The binder covers a patch of strands and loops on a PRC-barrel domain-containing protein from unclassified Candidatus Bathyarchaeota. On this surface, tyrosine, methionine and isoleucine side chains sit among acidic residues and lysines.

Target sequence: MLAGNLYDKIVYSKDMVELGKVKNFEINPDGMKVTHFILKLENDAAKQLLGKRPRLRQAKVRVKTENIENIKDAIILGQSVEELKGTIDKL

Starting nanobody: QVKLEESGGGSVQAGGSLRLSCAASGHLSDIYTMGWFRQVPGKEREGVARILSGDGLTWYADSVRDRFTISQDNAKNTVYLQMNSLKLEDTAIYYCTLTMWSTSSDDGLIKVWGQGTQVTVSS

A model of the two together, with the target as the first chain:
């Protein structure tokens, strides 16, 4: 699967809440593994997950690729919105 | 723009069944979610079930899992909630919802709510 095919793909939580879109990937150069993707959060998700308004830049977070449960027309994460509050990495 | 037409509510005795329907009309994106929230007066709305268009992936609240089934007819942009083995605590107003991304903006979510359908379960 080409990484470009995942760019701008919609990301949903396990409870089918719209979180945002894929904007980039983090690669560990040791072994050339994609370890995280960068998720640009939509406004409501940003308020829920980060607790405040985004700054001038759109709110972006790092999501471990291990959290991906399904990739088809969209990406589905294996955690609900509530579970993500405890695990999400800010940029 | 997008409108939701809800039907199927009413009163039923505990252990009975009801089927809710929600038809979407207007300009829909290729990928959207539909489903139901429910609200008991004086309490917050809670999610009941959701379905992703296209793939048909579903989610259910734990309180309704194995009793409620959400399904879709993509040709009619319509979703159905089959509610079996109904309990007194299922009494609530059920709101159909649709969420999709705007075609004109990366950050433009469109969220649409129906007017609500009363479901009453009696002993």
């Amino acid at each position: 699967m080409l990484a470009g095919n995942l760019y701008d793909k919609i990301v949903y939580s396990k409870d089918m809440v719209e979180l945002g879109k894929v904007k980039n990937f983090e690669i560990n150069p040791d072994g050339m593994k994609v370890t995280h993707f960068i998720l640009k959060l939509e406004n409501d998700a940003a308020k829920q997950l980060l607790g405040k308004r985004p700054r001038l830049r759109q709110a972006k977070v790092r999501v471990k690729t291990e959290n991906i449960e399904n990739i088809k027309d969209a990406i589905i994460l294996g955690q609900s919105v509530e579970e993500l509050k405890g695990t999400i990495d800010k940029l | 723009q997008v409108k939701l037409e809800e039907s199927g509510g009413g009163s039923v005795q505990a252990g009975g069944s009801l089927r809710l329907s929600c038809a979407a009309s207007g300009h829909l994106s290729d990928i959207y979610t539909m489903g139901w929230f429910r609200q008991v007066p004086g309490k917050e709305r809670e999610g009941v079930a959701r379905i992703l268009s296209g793939d048909g992936l579903t989610w259910y609240a734990d309180s309704v899992r194995d009793r409620f089934t959400i399904s879709q007819d993509n040709a009619k942009n319509t979703v159905y909630l089959q509610m079996n083995s109904l309990k007194l605590e299922d009494t609530a107003i059920y709101y159909c919802t649709l969420t999709m991304w705007s075609t004109s903006s990366d950050d433009g979510l469109i969220k649409v709510w129906g007017q609500g359908t009363q479901v009453t379960v009696s002993s």

Every structure and binding outcome here is computed, and none has been measured. Numbering is sequential along each chain, without an antibody numbering scheme. Each candidate makes replacements in the binder and is compared with the parent sequence, the best design so far.

## Candidate 1

Problem: In the binder, Asp30 of CDR1 has no steady partner. In CDR3, Trp101 lies against target Ile10, Gly20, Lys21 and Glu42, while Asp106 pairs with target Lys21 and Lys23 near the like-charged Asp8. Does predicted binding rise after D30R+W101F+D106M?

Solution: No, it stays about flat, and the parent stands. Arg30 forms a salt bridge with target Asp73, and Phe101 adds target Glu18 to its contacts, but Met106 finds no partner. Gains and losses may cancel.

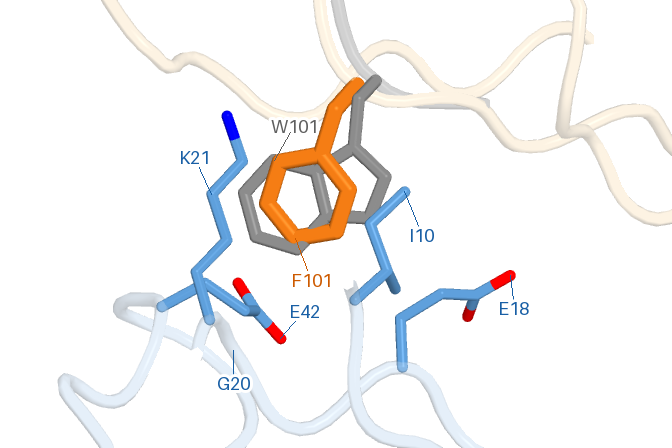
W101F beside target Ile10, Glu18, Gly20, Lys21 and Glu42, with the old side chain gray, the new one orange and target residues blue. These views use one predicted model apiece and draw its polar contacts as dashes; only those that persist from model to model count as bonds in the text.

## Candidate 2

Problem: Binder Thr33, in CDR1, touches target Tyr12 and hydrogen-bonds to Glu18. In CDR3, Asp106 pairs with target lysines and Leu109 meets target Glu18 and Glu42. Does T33D+D106N+L109F make the binder less effective?

Solution: Yes, far less by prediction, with no reliable bound structure. Asp33 may repel target Glu18, though either other replacement could contribute.

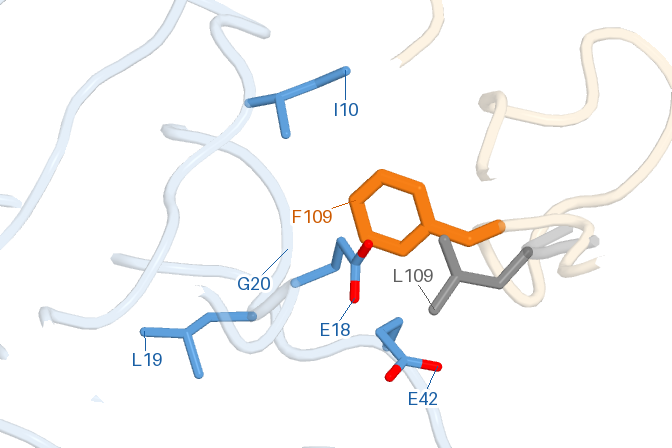
L109F near target Glu18, Gly20 and Glu42.

## Candidate 3

Problem: Binder Leu57, in CDR2, rests on target Ile76. Trp101 covers the patch around target Gly20, and Lys111 of CDR3 pairs with target Asp44. How would L57Y+W101F+K111R change engagement?

Solution: It strengthens predicted engagement, and this becomes the parent sequence. Tyr57 spans target Met16 and Ile76, Phe101 again reaches Glu18, and Arg111 loses the salt bridge. The broader ring at 57 plausibly covers more nonpolar surface, but its effect is not isolated.

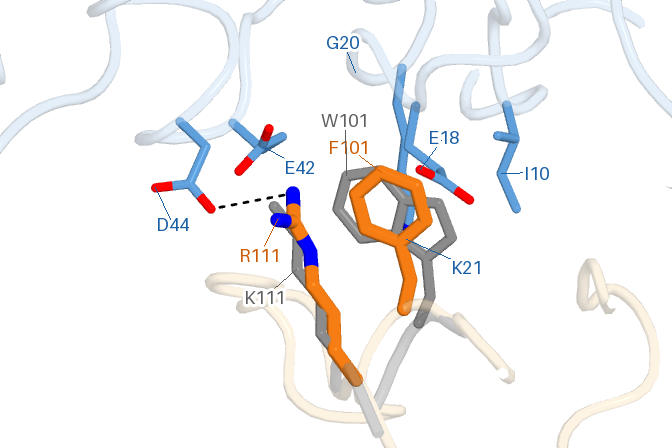
W101F+K111R with target Ile10, Glu18, Gly20, Lys21, Glu42 and Asp44.

## Candidate 4

Problem: Binder Thr33 touches target Tyr12 and bonds to Glu18. In CDR3, Thr99 also meets target Glu18, and Asp107 pairs with target Lys21. Assess whether T33S+T99A+D107F damages binding.

Solution: It doesn't; predicted binding is stable, and the parent stays. Ser33 keeps the hydrogen bond, Ala99 still touches target Glu18, and Phe107 trades the salt bridge for contact with target Lys40. A hydroxyl may be enough at 33.

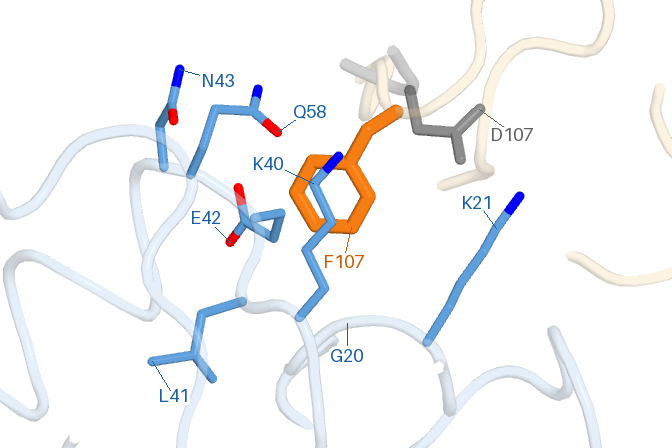
D107F near target Lys21, Lys40, Glu42 and Gln58.

## Candidate 5

Problem: Binder Asp55, in CDR2, touches target Lys72 close to the like-charged Asp73. Thr99 meets target Glu18, and Arg111 has no steady partner. Is the D55L+T99K+R111K variant a stronger binder?

Solution: Yes, it is predicted to be stronger and becomes the parent. Leu55 keeps the contact with target Lys72 without the likely repulsion. Lys99 brings positive charge beside target Glu18, and Lys111 recovers its salt bridge with Asp44. Better charge matching may explain the gain.

Elsewhere, binder Tyr57 gains a hydrogen bond to target Asn70. Binder Arg50 loses its salt bridge with target Glu18 and shifts its hydrogen bond from the backbone of Met16 to that of Asp15.

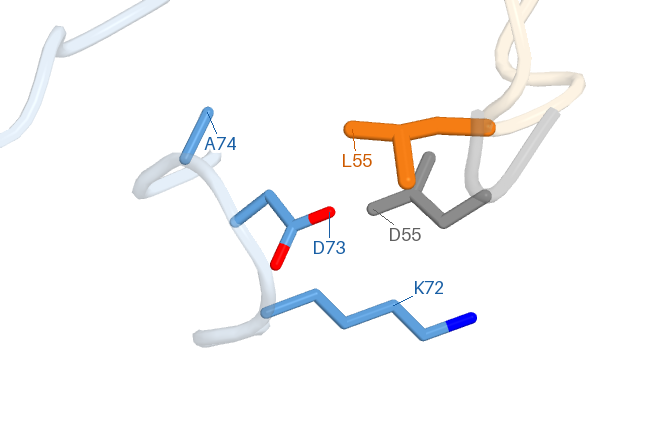
D55L beside target Lys72, Asp73 and Ala74.

## Candidate 6

Problem: Binder Leu52, in CDR2, lies against target Tyr12 and Met16, while Ser105 of CDR3 makes no lasting contact. Determine whether binding rises after L52T+S105E.

Solution: No, predicted binding falls. Thr52 keeps target Tyr12 but loses Met16, and Glu105 only grazes target Lys40. Binder Arg50 gains a salt bridge with target Asp15, yet a polar residue may suit the nonpolar site at 52 poorly.

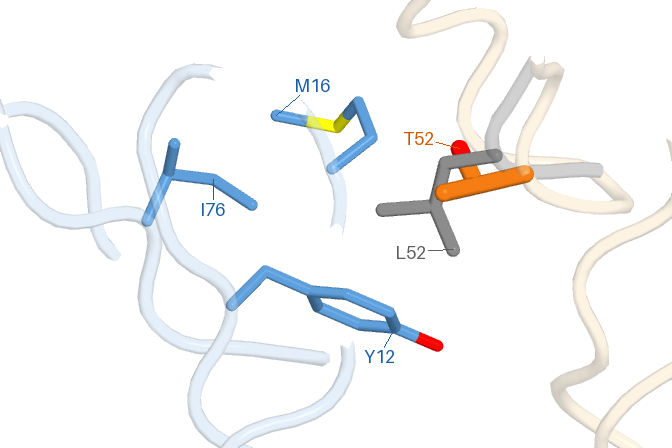
L52T with target Tyr12, Met16 and Ile76.

## Candidate 7

Problem: Binder Leu52 still touches target Tyr12 and Met16, and Asp107 has no steady partner in this parent. Does L52P+D107M render the binder less effective?

Solution: No, it is predicted to be more effective and becomes the parent. Pro52 retains the leucine's contacts, while Met107 stretches across target Gly20, Lys21, Lys40, Glu42 and Gln58. Flexible methionine probably fits along the carbon stems of these long side chains, and proline may steady CDR2. Binder Thr33 now hydrogen-bonds to target Tyr12, and binder Arg50 pairs with target Asp15.

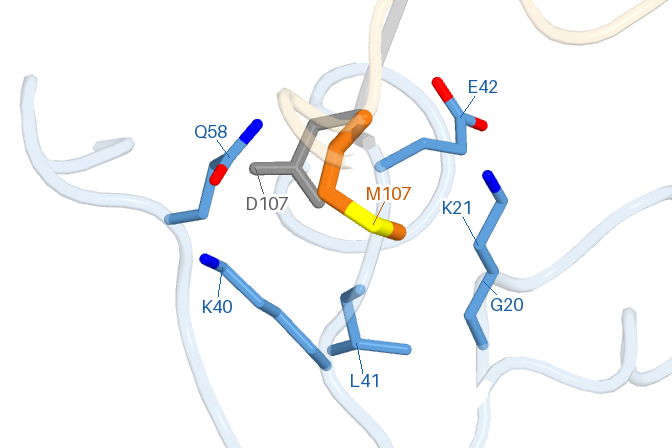
D107M among target Gly20, Lys21, Lys40, Glu42 and Gln58.

## Candidate 8

Problem: Binder Thr33 hydrogen-bonds to target Tyr12 and Glu18. Arg50, in CDR2, holds target Asp15 and leans on Met16. How would T33W+R50N change engagement?

Solution: It greatly weakens predicted engagement, leaving no convincing complex. Tryptophan probably crowds the threonine's site, and short, neutral asparagine cannot replace a salt bridge.

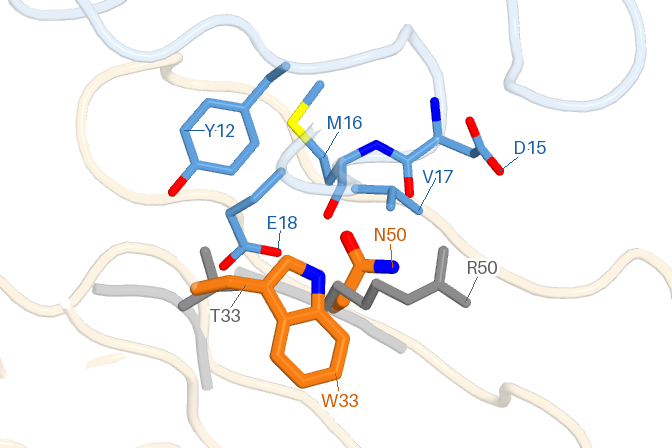
T33W+R50N laid onto the parent's pose, near target Tyr12, Asp15, Met16 and Glu18.

## Candidate 9

Problem: In the binder's CDR3, Ser105 has no steady partner, and Asp106 makes a backbone hydrogen bond with target Gln58. Assess whether S105E+D106L damages binding.

Solution: It does; predicted binding suffers badly, and the placement becomes uncertain. The contacts don't explain this, since a backbone bond need not depend on the side chain.

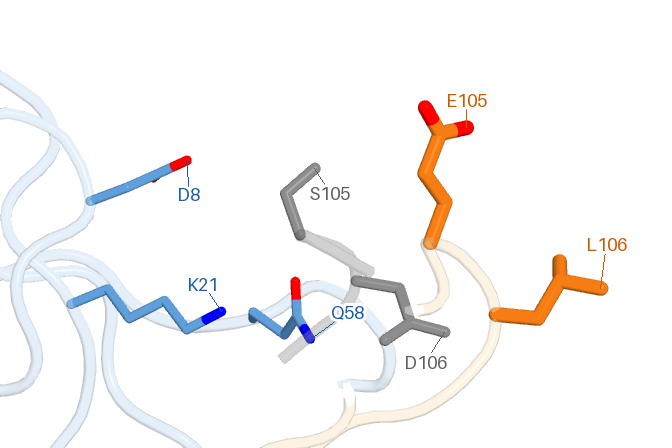
S105E+D106L laid onto the parent's pose, near target Asp8, Lys21 and Gln58.

## Candidate 10

Problem: Binder Ile31, in CDR1, touches target Ile10, Tyr12 and Asp73. In CDR2, Pro52 meets target Tyr12 and Met16, and Trp59 covers target Asp15 and Met16. Is I31Y+P52M+W59H a stronger binder?

Solution: No, it is predicted to be much weaker, with no dependable binding geometry. Larger residues may crowd target Tyr12, while histidine offers Met16 less surface than tryptophan.

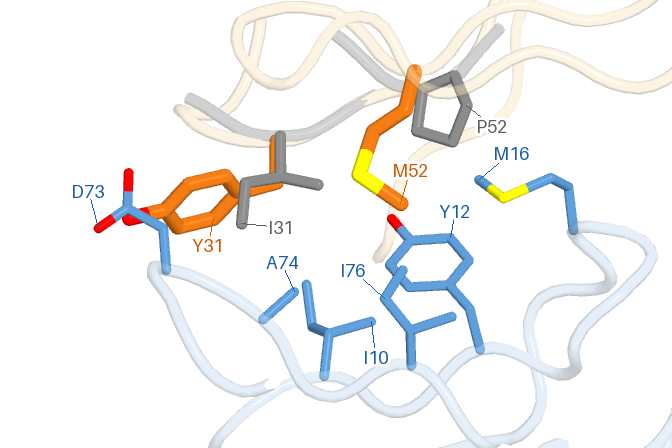
I31Y+P52M around target Ile10, Tyr12, Met16 and Asp73.

## Candidate 11

Problem: Binder Thr33 bonds to target Tyr12 and Glu18, and Leu109 rests against target Glu42. Determine whether binding rises after T33R+L109R.

Solution: No, predicted binding falls sharply, and no clear complex emerges. Arginine complements glutamate in charge, but it may be too long for these sites.

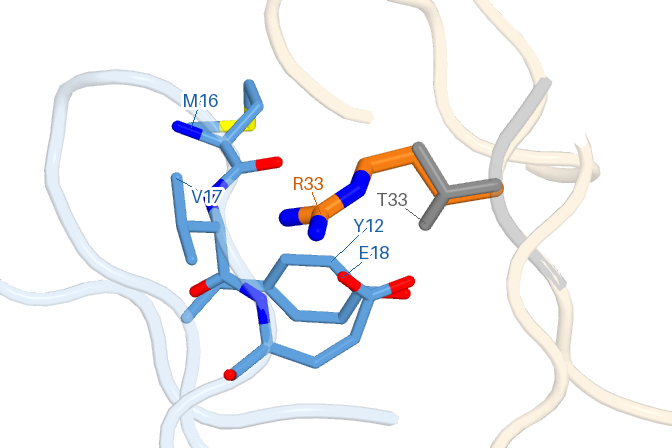
T33R laid onto the parent's pose, near target Tyr12, Met16 and Glu18.

## Candidate 12

Problem: Binder Tyr32, in CDR1, brushes target Tyr12, and Ser102, in CDR3, brushes target Lys21. Binder Tyr57 covers target Met16, Lys72 and Ile76 and bonds to Asn70. Does Y32S+Y57D+S102D make the binder less effective?

Solution: Yes, far less by prediction, without a trustworthy bound arrangement. Y57D is the likeliest cause, since it removes a well-connected ring and puts charge against nonpolar surface.

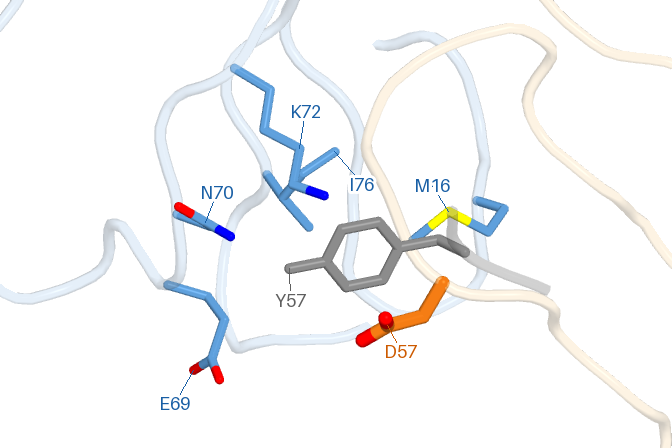
Y57D laid onto the parent's pose, near target Met16, Asn70, Lys72 and Ile76.

## Candidate 13

Problem: Binder Thr33 bonds to target Tyr12 and Glu18, and Trp59 covers target Asp15 and Met16. Binder Leu55 touches target Tyr12, Asp73 and Ala74, with a backbone hydrogen bond to Lys72. How would T33A+L55R+W59G change engagement?

Solution: It severely weakens predicted engagement, and the binder has no settled position. Losing the hydroxyl, losing the tryptophan ring or placing arginine near target Lys72 could each contribute.

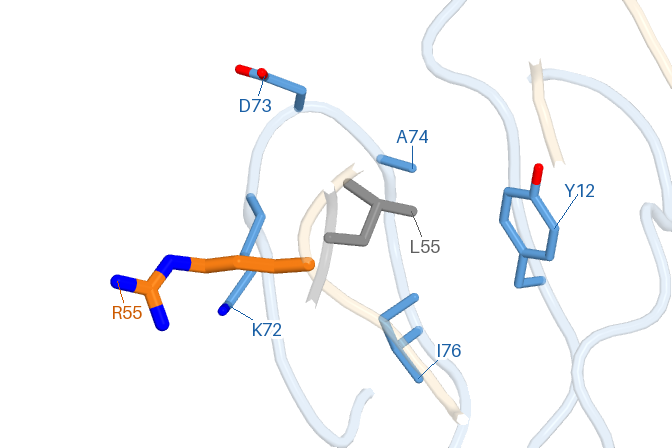
L55R laid onto the parent's pose, near target Tyr12, Lys72, Asp73 and Ala74.

## Candidate 14

Problem: Binder Pro52 meets target Tyr12 and Met16. Binder Thr58, in CDR2, skims target Met16, and Ser102 skims target Lys21. Assess whether P52L+T58S+S102K damages binding.

Solution: It does; predicted binding suffers. Leu52 keeps proline's partners, Ser58 changes little, and Lys102 finds no partner. However, target Tyr12 loses its hydrogen bond to binder Thr33 and its contact with binder Leu55. Proline may help position these neighbors.

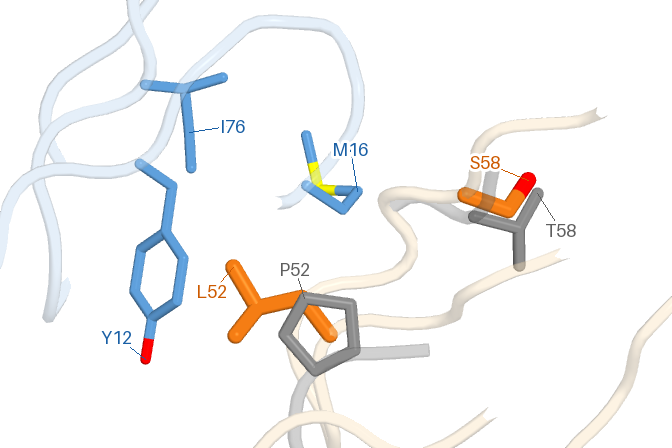
P52L+T58S beside target Tyr12, Met16 and Ile76.

## Candidate 15

Problem: Binder Ile31, Pro52 and Leu55 all touch target Tyr12, with Ile31 also reaching target Ile10 and Asp73, and Leu55 reaching Asp73 and Ala74. Is I31F+P52L+L55I a stronger binder?

Solution: No, it is predicted to be weaker. Phe31 loses target Tyr12, and Ile55 only grazes target Ala74. Leu52 keeps its contacts, but binder Thr33 again loses its hydrogen bond to target Tyr12. Shape seems to matter here, since all three replacements are nonpolar.

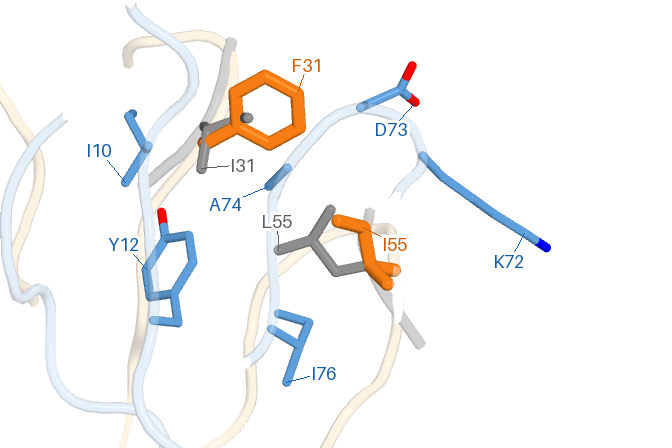
I31F+L55I around target Ile10, Tyr12, Asp73 and Ala74.

## Candidate 16

Problem: Binder Arg50 and Trp59 both engage target Asp15 and Met16, and Met107 spans the patch around target Lys40. Determine whether binding rises after R50W+W59H+M107S.

Solution: No, predicted binding drops steeply, and the complex is poorly defined. Removing a salt bridge and shrinking two nonpolar side chains probably weakens both CDR2 and CDR3.

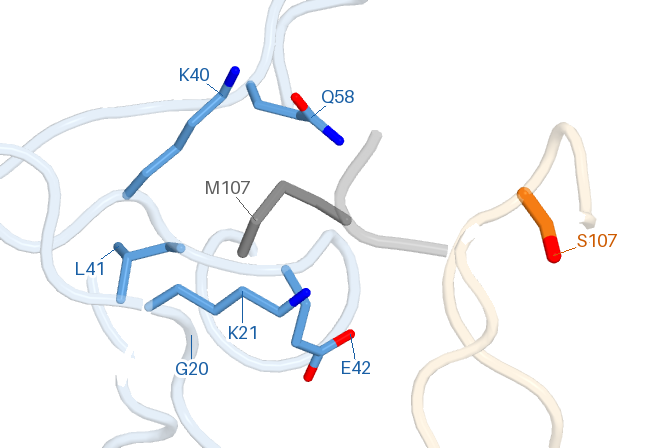
M107S laid onto the parent's pose, near target Lys21, Lys40, Glu42 and Gln58.

## Candidate 17

Problem: Binder Ile31 touches target Ile10, Tyr12 and Asp73. Binder Thr33 hydrogen-bonds to target Tyr12 and Glu18, and binder Tyr57 to target Asn70. Does I31Y+T33Y+Y57F render the binder less effective?

Solution: Yes, the prediction is far worse, with no credible docking. The new tyrosines may overfill the space around target Tyr12, and Phe57 lacks the hydroxyl for bonding to target Asn70.

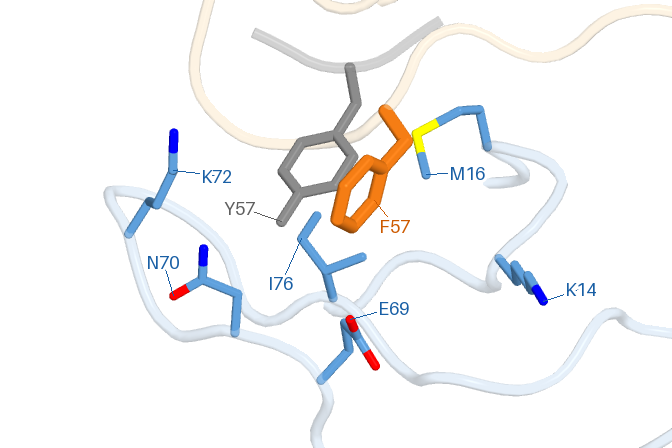
Y57F laid onto the parent's pose, near target Met16, Asn70, Lys72 and Ile76.

## What the target wants

The best design is candidate 7, which carries L52P+D55L+L57Y+T99K+W101F+D107M. It is predicted to bind far better than the starting nanobody, and its interface is modelled with confidence.

Final sequence: QVKLEESGGGSVQAGGSLRLSCAASGHLSDIYTMGWFRQVPGKEREGVARIPSGLGYTWYADSVRDRFTISQDNAKNTVYLQMNSLKLEDTAIYYCTLKMFSTSSDMGLIKVWGQGTQVTVSS

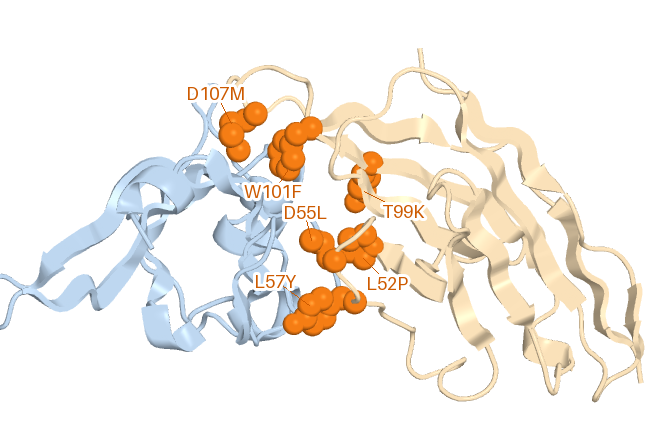
The final complex, with the target pale blue, the binder pale orange and side chains that differ from the start as orange spheres.

Because replacements came in groups, the preference at each position is an inference. Around target Tyr12, the predictions favor a close nonpolar fit from binder Ile31, Pro52 and Leu55, with a small hydroxyl-bearing residue at 33 bonding to target Glu18. Around target Asp15 and Met16, they favor binder Arg50 for its charge and Trp59 and Tyr57 for their broad rings, with Tyr57 also bonding to target Asn70.

In CDR3, they favor Phe101 over target Ile10 and Gly20, flexible Met107 along target Lys21, Lys40 and Glu42, and Leu109 against target Glu42. Binder Lys99 and Lys111 suit target Glu18 and Asp44, respectively.

The predictions argue against bulky rings at binder positions 31 and 33, losing the hydroxyl at 33, charge at 55 or 57, and replacing Arg50 or shrinking Trp59. They favor charged partners only where the side chain also fits.